# Side-chain changes in a minibinder against a restriction endonuclease subunit

The target is a bacterial restriction endonuclease subunit S, or possibly one domain of it. Its site is largely helical, with aromatic and aliphatic side chains bordered by acidic and polar ones, plus a few loop residues.

Target sequence: MGWEKHRLSKLTLKIGSGATPRGGRESYVNEGIALIRSMNVYDGKFIFKDLAYLTNVQAEKLNNVIVESDDVLLNITGASVSRCCIVPQIILPARVNQHVSIIRCKKHLLSPIFLNQLLITSEFKSLLQKIGESSGATRQAITKNQIEELTIPLPPLSLQNEFADFVAQVDKSQFACQMAIKLWRNSLKSSII

Starting minibinder, 63 residues: MSADEIREEMIAYFANGSPSGRLAEEFERIRAETGLPDEEIFLEYVRRQNPAQYEEYLANKRR

Structure prediction before any mutation:
């Protein structure tokens, strides 16, 4: 017997997705409030390239999906269903569009890092993709209710947190290395071009 | 065992419910030998599988 399974709704403060502002990508600006789209969310990794920005007026129409620190972001439509990462602090303030769901953990019960690592396993990715296929729509989609009803194994919080601290240290080292490589590559591109 | 392999082994252990095989046996061996709580068993598992990574993790945690 393994860990007891618990419904995600009992472990979270918020689950929900947003909308695309009127005008779509042609209406985005070069600075302001970030709009997180499915292209920014990969397993355990946030992609900063082509991050969209909204004016304050646009963002006010998305106040139901204000992103907070440590929010888990899950792609819920199309080919990218099941990609999952934790939002980086540095891009806040932000909103999500309709293709990305916020999952906000009750941290006294569920570690965001533990949840992210669990959801990107092959078992949970397959489960999420099957849920998306069962929607009956022409495009795969996972509903808010389907995320709420998802059950997860729940180890003791102290174990979740020690594991999460280990993962964070490993990721911190990998991120620093990736940043150094990007800075070196950008310098080389400037010299060549 | 690399840090990424330890991560993958541990999350699979959490996800699959009734753990069996090498990792589950090692966890129970550490529990029997030490009496430690689960989070400290995890740390001892990391130490046994990758001592260099364990030392790096502890050093970074103190900072």
């Amino acid at each position: 017997m393994g860990w007891e399974k618990h419904r995600l709704s009992k472990l979270t403060l918020k689950i929900g997705s947003g909308a695309t502002p009127r005008g779509g990508r042609e209406s985005y600006v070069n600075e302001g409030i970030a709009l997180i789209r499915s292209m920014n969310v990969y397993d355990g990794k946030f992609i900063f390239k082509d991050l969209a920005y909204l004016t304050n007026v646009q963002a006010e129409k998305l106040n139901n999906v204000i992103v907070e620190s440590d929010d888990v972001l899950l792609n819920i439509t199309g080919a990218s269903v099941s990609r999952c990462c934790i939002v980086p602090q540095i891009i806040l303030p932000a909103r999500v569009n309709q293709h990305v769901s916020i999952i906000r953990c009750k941290k006294h019960l569920l570690s965001p890092i533990f949840l992210n690592q669990l959801l990107i396993t092959s078992e949970f990715k397959s489960l999420l993709q099957k849920i998306g296929e069962s929607s009956g729509a022409t495009r795969q989609a996972i509903t808010k209710n389907q995320i709420e009803e998802l059950t997860i194994p729940l180890p003791p919080l102290s174990l979740q947190n020690e594991f999460a601290d280990f993962v964070a240290q490993v990721d911190k080292s990998q991120f620093a290395c990736q940043m150094a490589i990007k800075l070196w590559r950008n310098s080389l591109k400037s010299s060549i071009i | 065992m690399s840090a990424d392999e330890i991560r993958e082994e541990m999350i699979a252990y959490f996800a699959n419910g009734s753990p069996s095989g090498r990792l589950a046996e090692e966890f129970e061996r550490i529990r029997a030998e030490t009496g430690l709580p689960d989070e400290e068993i995890f740390l001892e598992y990391v130490r046994r599988q990758n001592p260099a990574q364990y030392e790096e993790y502890l050093a970074n945690k103190r900072r």

All structures and outcomes here come from computer prediction, and none has been measured. Each variant is made from, and compared with, the parent sequence, meaning the best design so far. Changes are always in the binder, and target residues are marked as such.

1. What happens on changing Ser18 to Glu and Glu39 to Gln? The variant ranks far lower. In the parent sequence, Ser18 grazes target Gly2, while Glu39 hydrogen-bonds to target Ser158 and lies against target Glu162. The model cannot place the variant reliably, so the new contacts are unknown and neither change can be singled out.

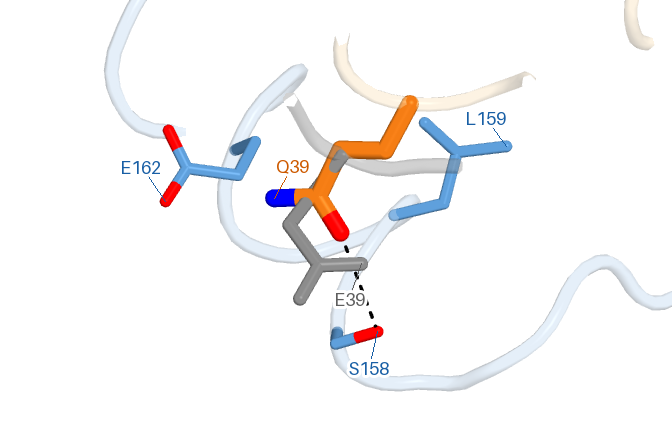
Glu39 to Gln, with the old side chain gray, the new one orange, and target Ser158, Leu159 and Glu162 blue. Only one of the repeated predictions is pictured each time, with dashes for its possible hydrogen bonds; only those that persist from model to model count as bonds in the text.

2. How do Tyr13 to Leu and Ser18 to Phe fare? They underperform badly in silico, leaving the binding position uncertain. Tyr13, in the first helix, rests against target Trp3. Leucine may replace that aromatic contact poorly, or phenylalanine may be too bulky for the loop beside target Gly2.

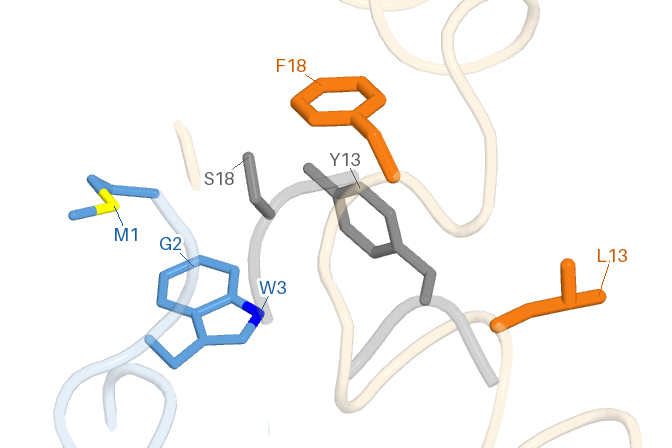
Tyr13 to Leu and Ser18 to Phe, overlaid on the parent sequence's pose near target Met1, Gly2 and Trp3.

3. What follows from Ile11 to Leu and Glu39 to Ser? This variant is more likely to bind, by the model, and becomes the parent sequence. Leu11 keeps isoleucine's contacts with target Gln117, Thr121 and Phe163 but drops target Phe114 and Leu118. Ser39 still touches target Ser158, without the hydrogen bond, and leaves target Glu162. Binder Lys61 also loses its salt bridge to target Asp165. These losses do not explain the gain.

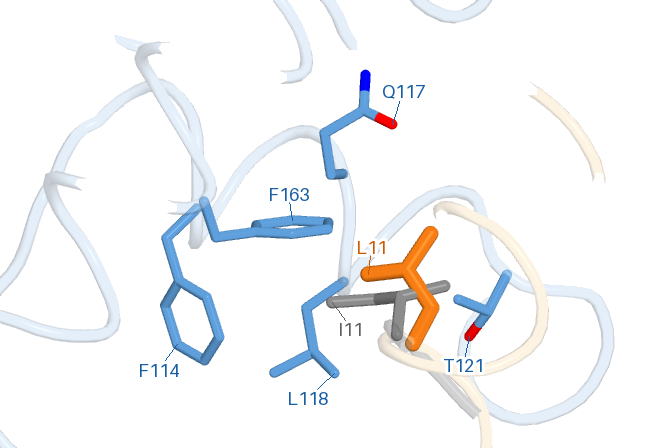
Ile11 to Leu among target Phe114, Gln117, Leu118, Thr121 and Phe163.

4. Where do Ala3 to Lys and Tyr57 to Phe leave the design? It ranks much lower, with no dependable model of the complex. Ala3 sits against target Val170, a nonpolar spot that may not suit lysine. Tyr57, in the fourth helix, lies along target Asp165, Phe166 and Gln169 and hydrogen-bonds to target Glu162. Phenylalanine keeps the ring but lacks the hydroxyl, so either change could be responsible.

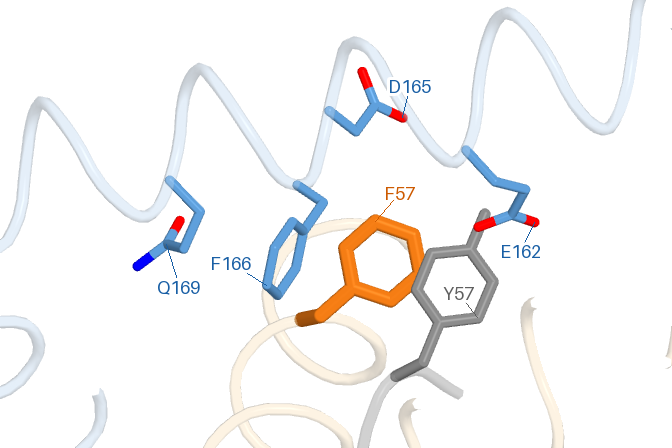
Tyr57 to Phe beside target Glu162, Asp165, Phe166 and Gln169.

5. What is the effect of Phe14 to Met and Asp38 to Leu? Predicted binding is far weaker. Phe14 nestles among target Trp3, Phe114, Pro155, Leu159 and Phe163. Met14 retains most of these and reaches target Gln160, but trades packing against target Trp3 for a backbone hydrogen bond. Leu38 keeps target Leu159 and loses the aspartate's contact with target Trp3. Binder Phe42 and Tyr57 shed some packing too, suggesting a generally looser fit.

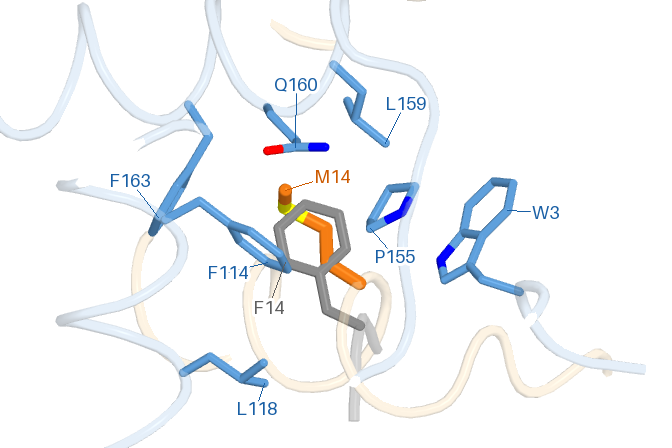
Phe14 to Met among target Trp3, Phe114, Pro155, Leu159, Gln160 and Phe163.

6. How does the design respond to Ala15 to His and Asn16 to Trp? It underperforms by a wide margin in silico. Ala15 touches only target Phe124, whereas His15 adds target Leu118, Thr121 and Glu123, hydrogen-bonding to the threonine. Trp16 meets target Glu123, where Asn16 had no consistent partner. The added contacts do not account for the drop.

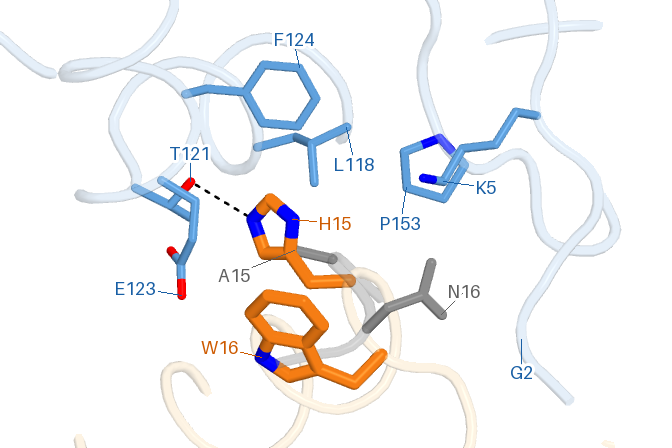
Ala15 to His and Asn16 to Trp near target Leu118, Thr121, Glu123 and Phe124.

7. What comes of Leu11 to Met and Phe42 to Asp? The model finds binding far less likely and settles on no reliable arrangement. Phe42, in the third helix, presses against target Leu159, Glu162, Phe163 and Phe166. Aspartate would put a negative charge among hydrophobic groups and beside another acid. That is a plausible cause, although Met11 may also disturb the packing at target Phe163.

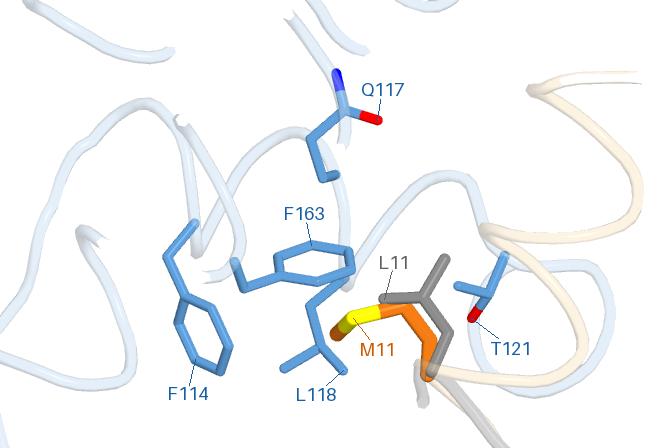
Leu11 to Met among target Phe114, Gln117, Leu118, Thr121 and Phe163.

8. How do Asn16 to Gly and Asn60 to Leu compare with the parent sequence? They rank far lower. Leu60 stays against target Gln169 but cannot make the asparagine's hydrogen bond. Position 16 has no lasting target contact before or after, though glycine could destabilize the first helix. The two effects cannot be separated.

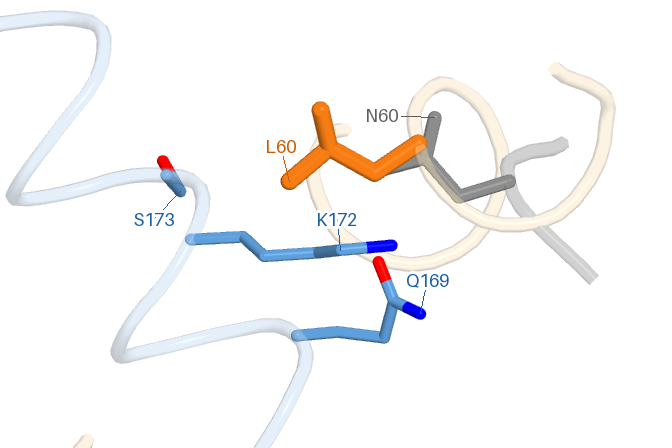
Asn60 to Leu beside target Gln169, Lys172 and Ser173.

9. What do Glu8 to Lys and Leu58 to Arg do? The variant outperforms the parent sequence in silico, and both changes carry forward. Neither position contacts the target consistently, before or after, but binder Lys61 regains its salt bridge to target Asp165. The benefit may be indirect, perhaps because a more positive binder suits this acidic surface.

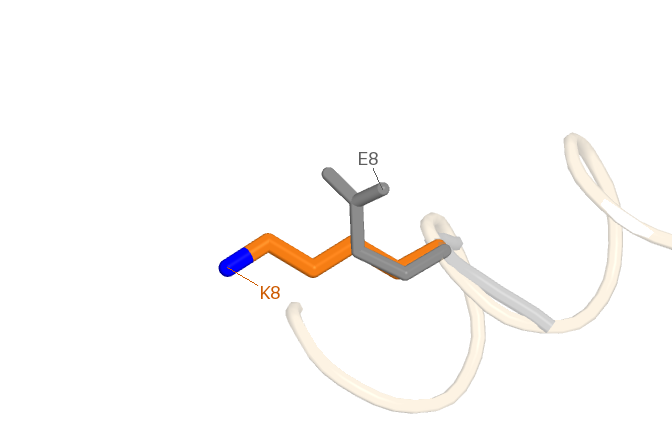
Glu8 to Lys, with no target residue near enough to draw.

10. What results from Ile6 to Val and Asn16 to Asp? The binder is predicted to bind much more weakly, and its placement is uncertain. Ile6 leans on target Phe166, which the shorter valine may not reach. Asn16 now brushes target Glu123, which could repel an aspartate.

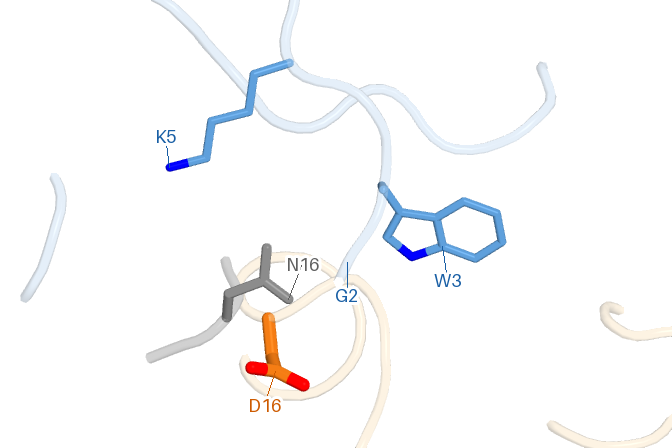
Asn16 to Asp, shown with target Gly2, Trp3 and Lys5.

11. How does Phe42 to Trp with Lys61 to His turn out? It ranks far lower and yields no trustworthy complex. Tryptophan may be too large for the space Phe42 fills between target Leu159, Phe163 and Phe166. Histidine, shorter than lysine and mostly uncharged, would probably forfeit the salt bridges to target Glu162 and Asp165.

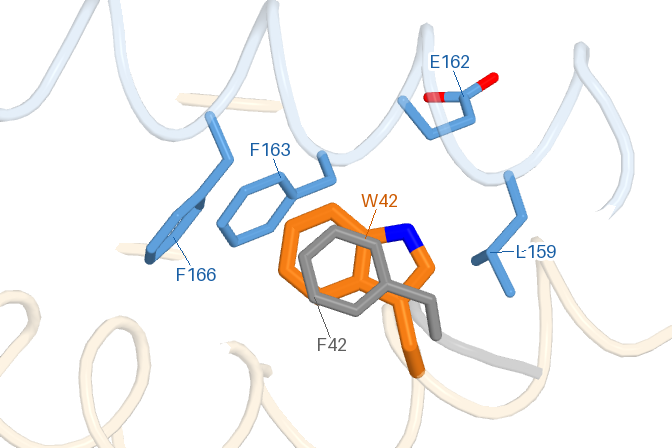
Phe42 to Trp against target Leu159, Glu162, Phe163 and Phe166.

12. What happens with Phe14 to Glu and Glu56 to Val? Binding is far less likely, by the model, which cannot position the variant with confidence. Glutamate would bring a charge into the hydrophobic hollow around target Phe114, Leu159 and Phe163. Valine's side chain also cannot keep the hydrogen bond from Glu56 to target Ser173.

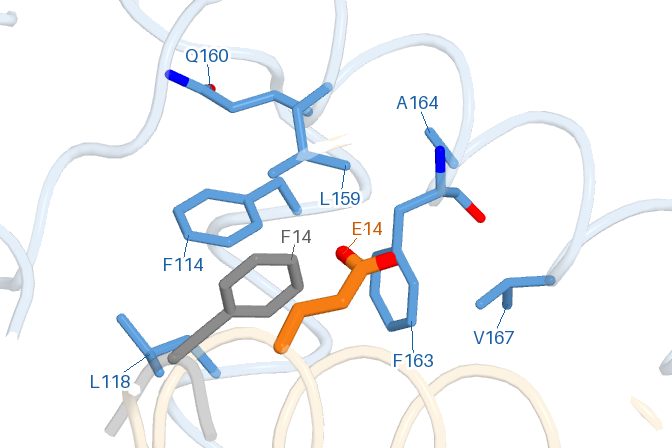
Phe14 to Glu, overlaid on the parent sequence's pose near target Phe114, Leu118, Leu159 and Phe163.

13. How do Tyr13 to Arg and Tyr57 to Arg perform? The pair underperforms heavily in silico, with no clear binding mode. Tyr13 covers target Trp3, while Tyr57 lies on target Phe166 and hydrogen-bonds to both the backbone and side chain of target Glu162. Despite the acids near position 57, flexible arginines may be poor substitutes for these rings.

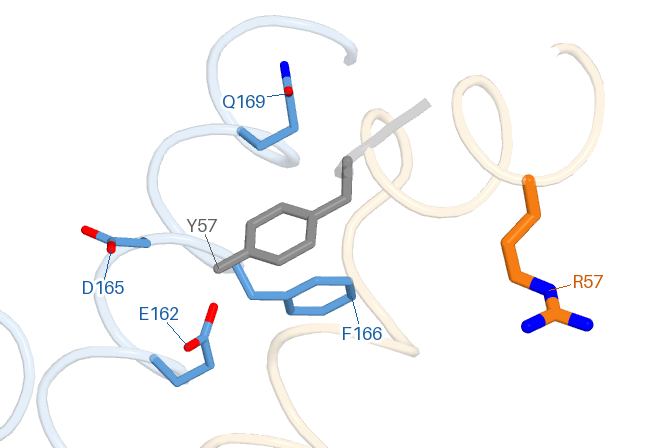
Tyr57 to Arg, overlaid on the parent sequence's pose beside target Glu162, Asp165, Phe166 and Gln169.

14. What follows from Arg7 to Lys and Ala12 to Glu? The variant is predicted to bind more tightly and becomes the parent sequence. Lys7 gives up arginine's hydrogen bond to target Gln117 and contact with target Phe163, keeps target Val167, and forms a salt bridge to target Asp171, as Arg7 does in the starting design. Position 12 has no regular partner either way. Binder Gln53 gains a hydrogen bond to target Gln169, while Glu56 loses its bond to target Ser173. The restored salt bridge may help, but neither change is tested alone.

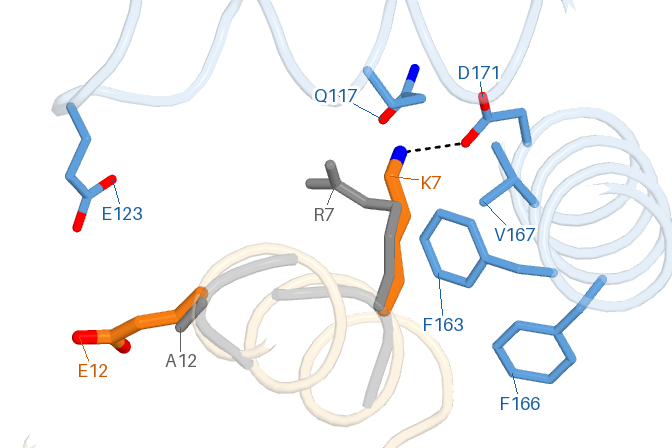
Arg7 to Lys and Ala12 to Glu, with target Gln117, Glu123, Phe163, Val167 and Asp171.

15. Where do Tyr57 to Trp and Asn60 to Ser place the design? It ranks lower. Trp57 stays against target Asp165, Phe166 and Gln169 and hydrogen-bonds to the aspartate, but loses tyrosine's bonds to target Glu162 and Gln169. Ser60 replaces asparagine's packing against target Gln169 with a hydrogen bond, as binder Gln53 loses its own. A new salt bridge from binder Arg58 to target Glu162 apparently does not compensate.

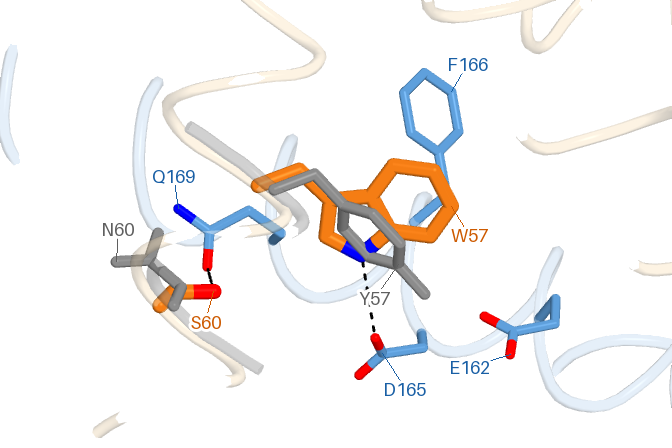
Tyr57 to Trp and Asn60 to Ser beside target Glu162, Asp165, Phe166 and Gln169.

The best design is variant 14, which ranks far higher than the start and has a confidently predicted interface. It carries Arg7 to Lys, Glu8 to Lys, Ile11 to Leu, Ala12 to Glu, Glu39 to Ser and Leu58 to Arg.

Final sequence: MSADEIKKEMLEYFANGSPSGRLAEEFERIRAETGLPDSEIFLEYVRRQNPAQYEEYRANKRR

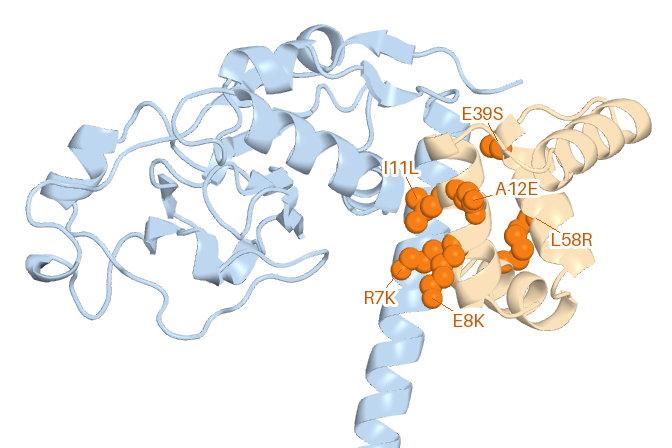
The final complex, with the target pale blue, the binder pale orange and side chains that differ from the start as orange spheres.

Because changes come in pairs, preferences at single positions are inferences. The predictions favor a conserved hydrophobic center: binder Tyr13 and Phe14 at target Trp3, binder Met10, Leu11, Phe14 and Phe42 around target Phe163, and binder Ile6 and Val46 on target Phe166. Position 57 seems to need tyrosine, with a ring for packing and a hydroxyl for target Glu162.

Around that center, the predictions favor Lys7 opposite target Asp171, Lys61 opposite target Glu162 and Asp165, small side chains at binder positions 3, 15 and 39, and asparagine at 16 and 60. They argue against charging or resizing the binder's interface aromatics, or adding bulk at 15 and 16 simply to gain contacts.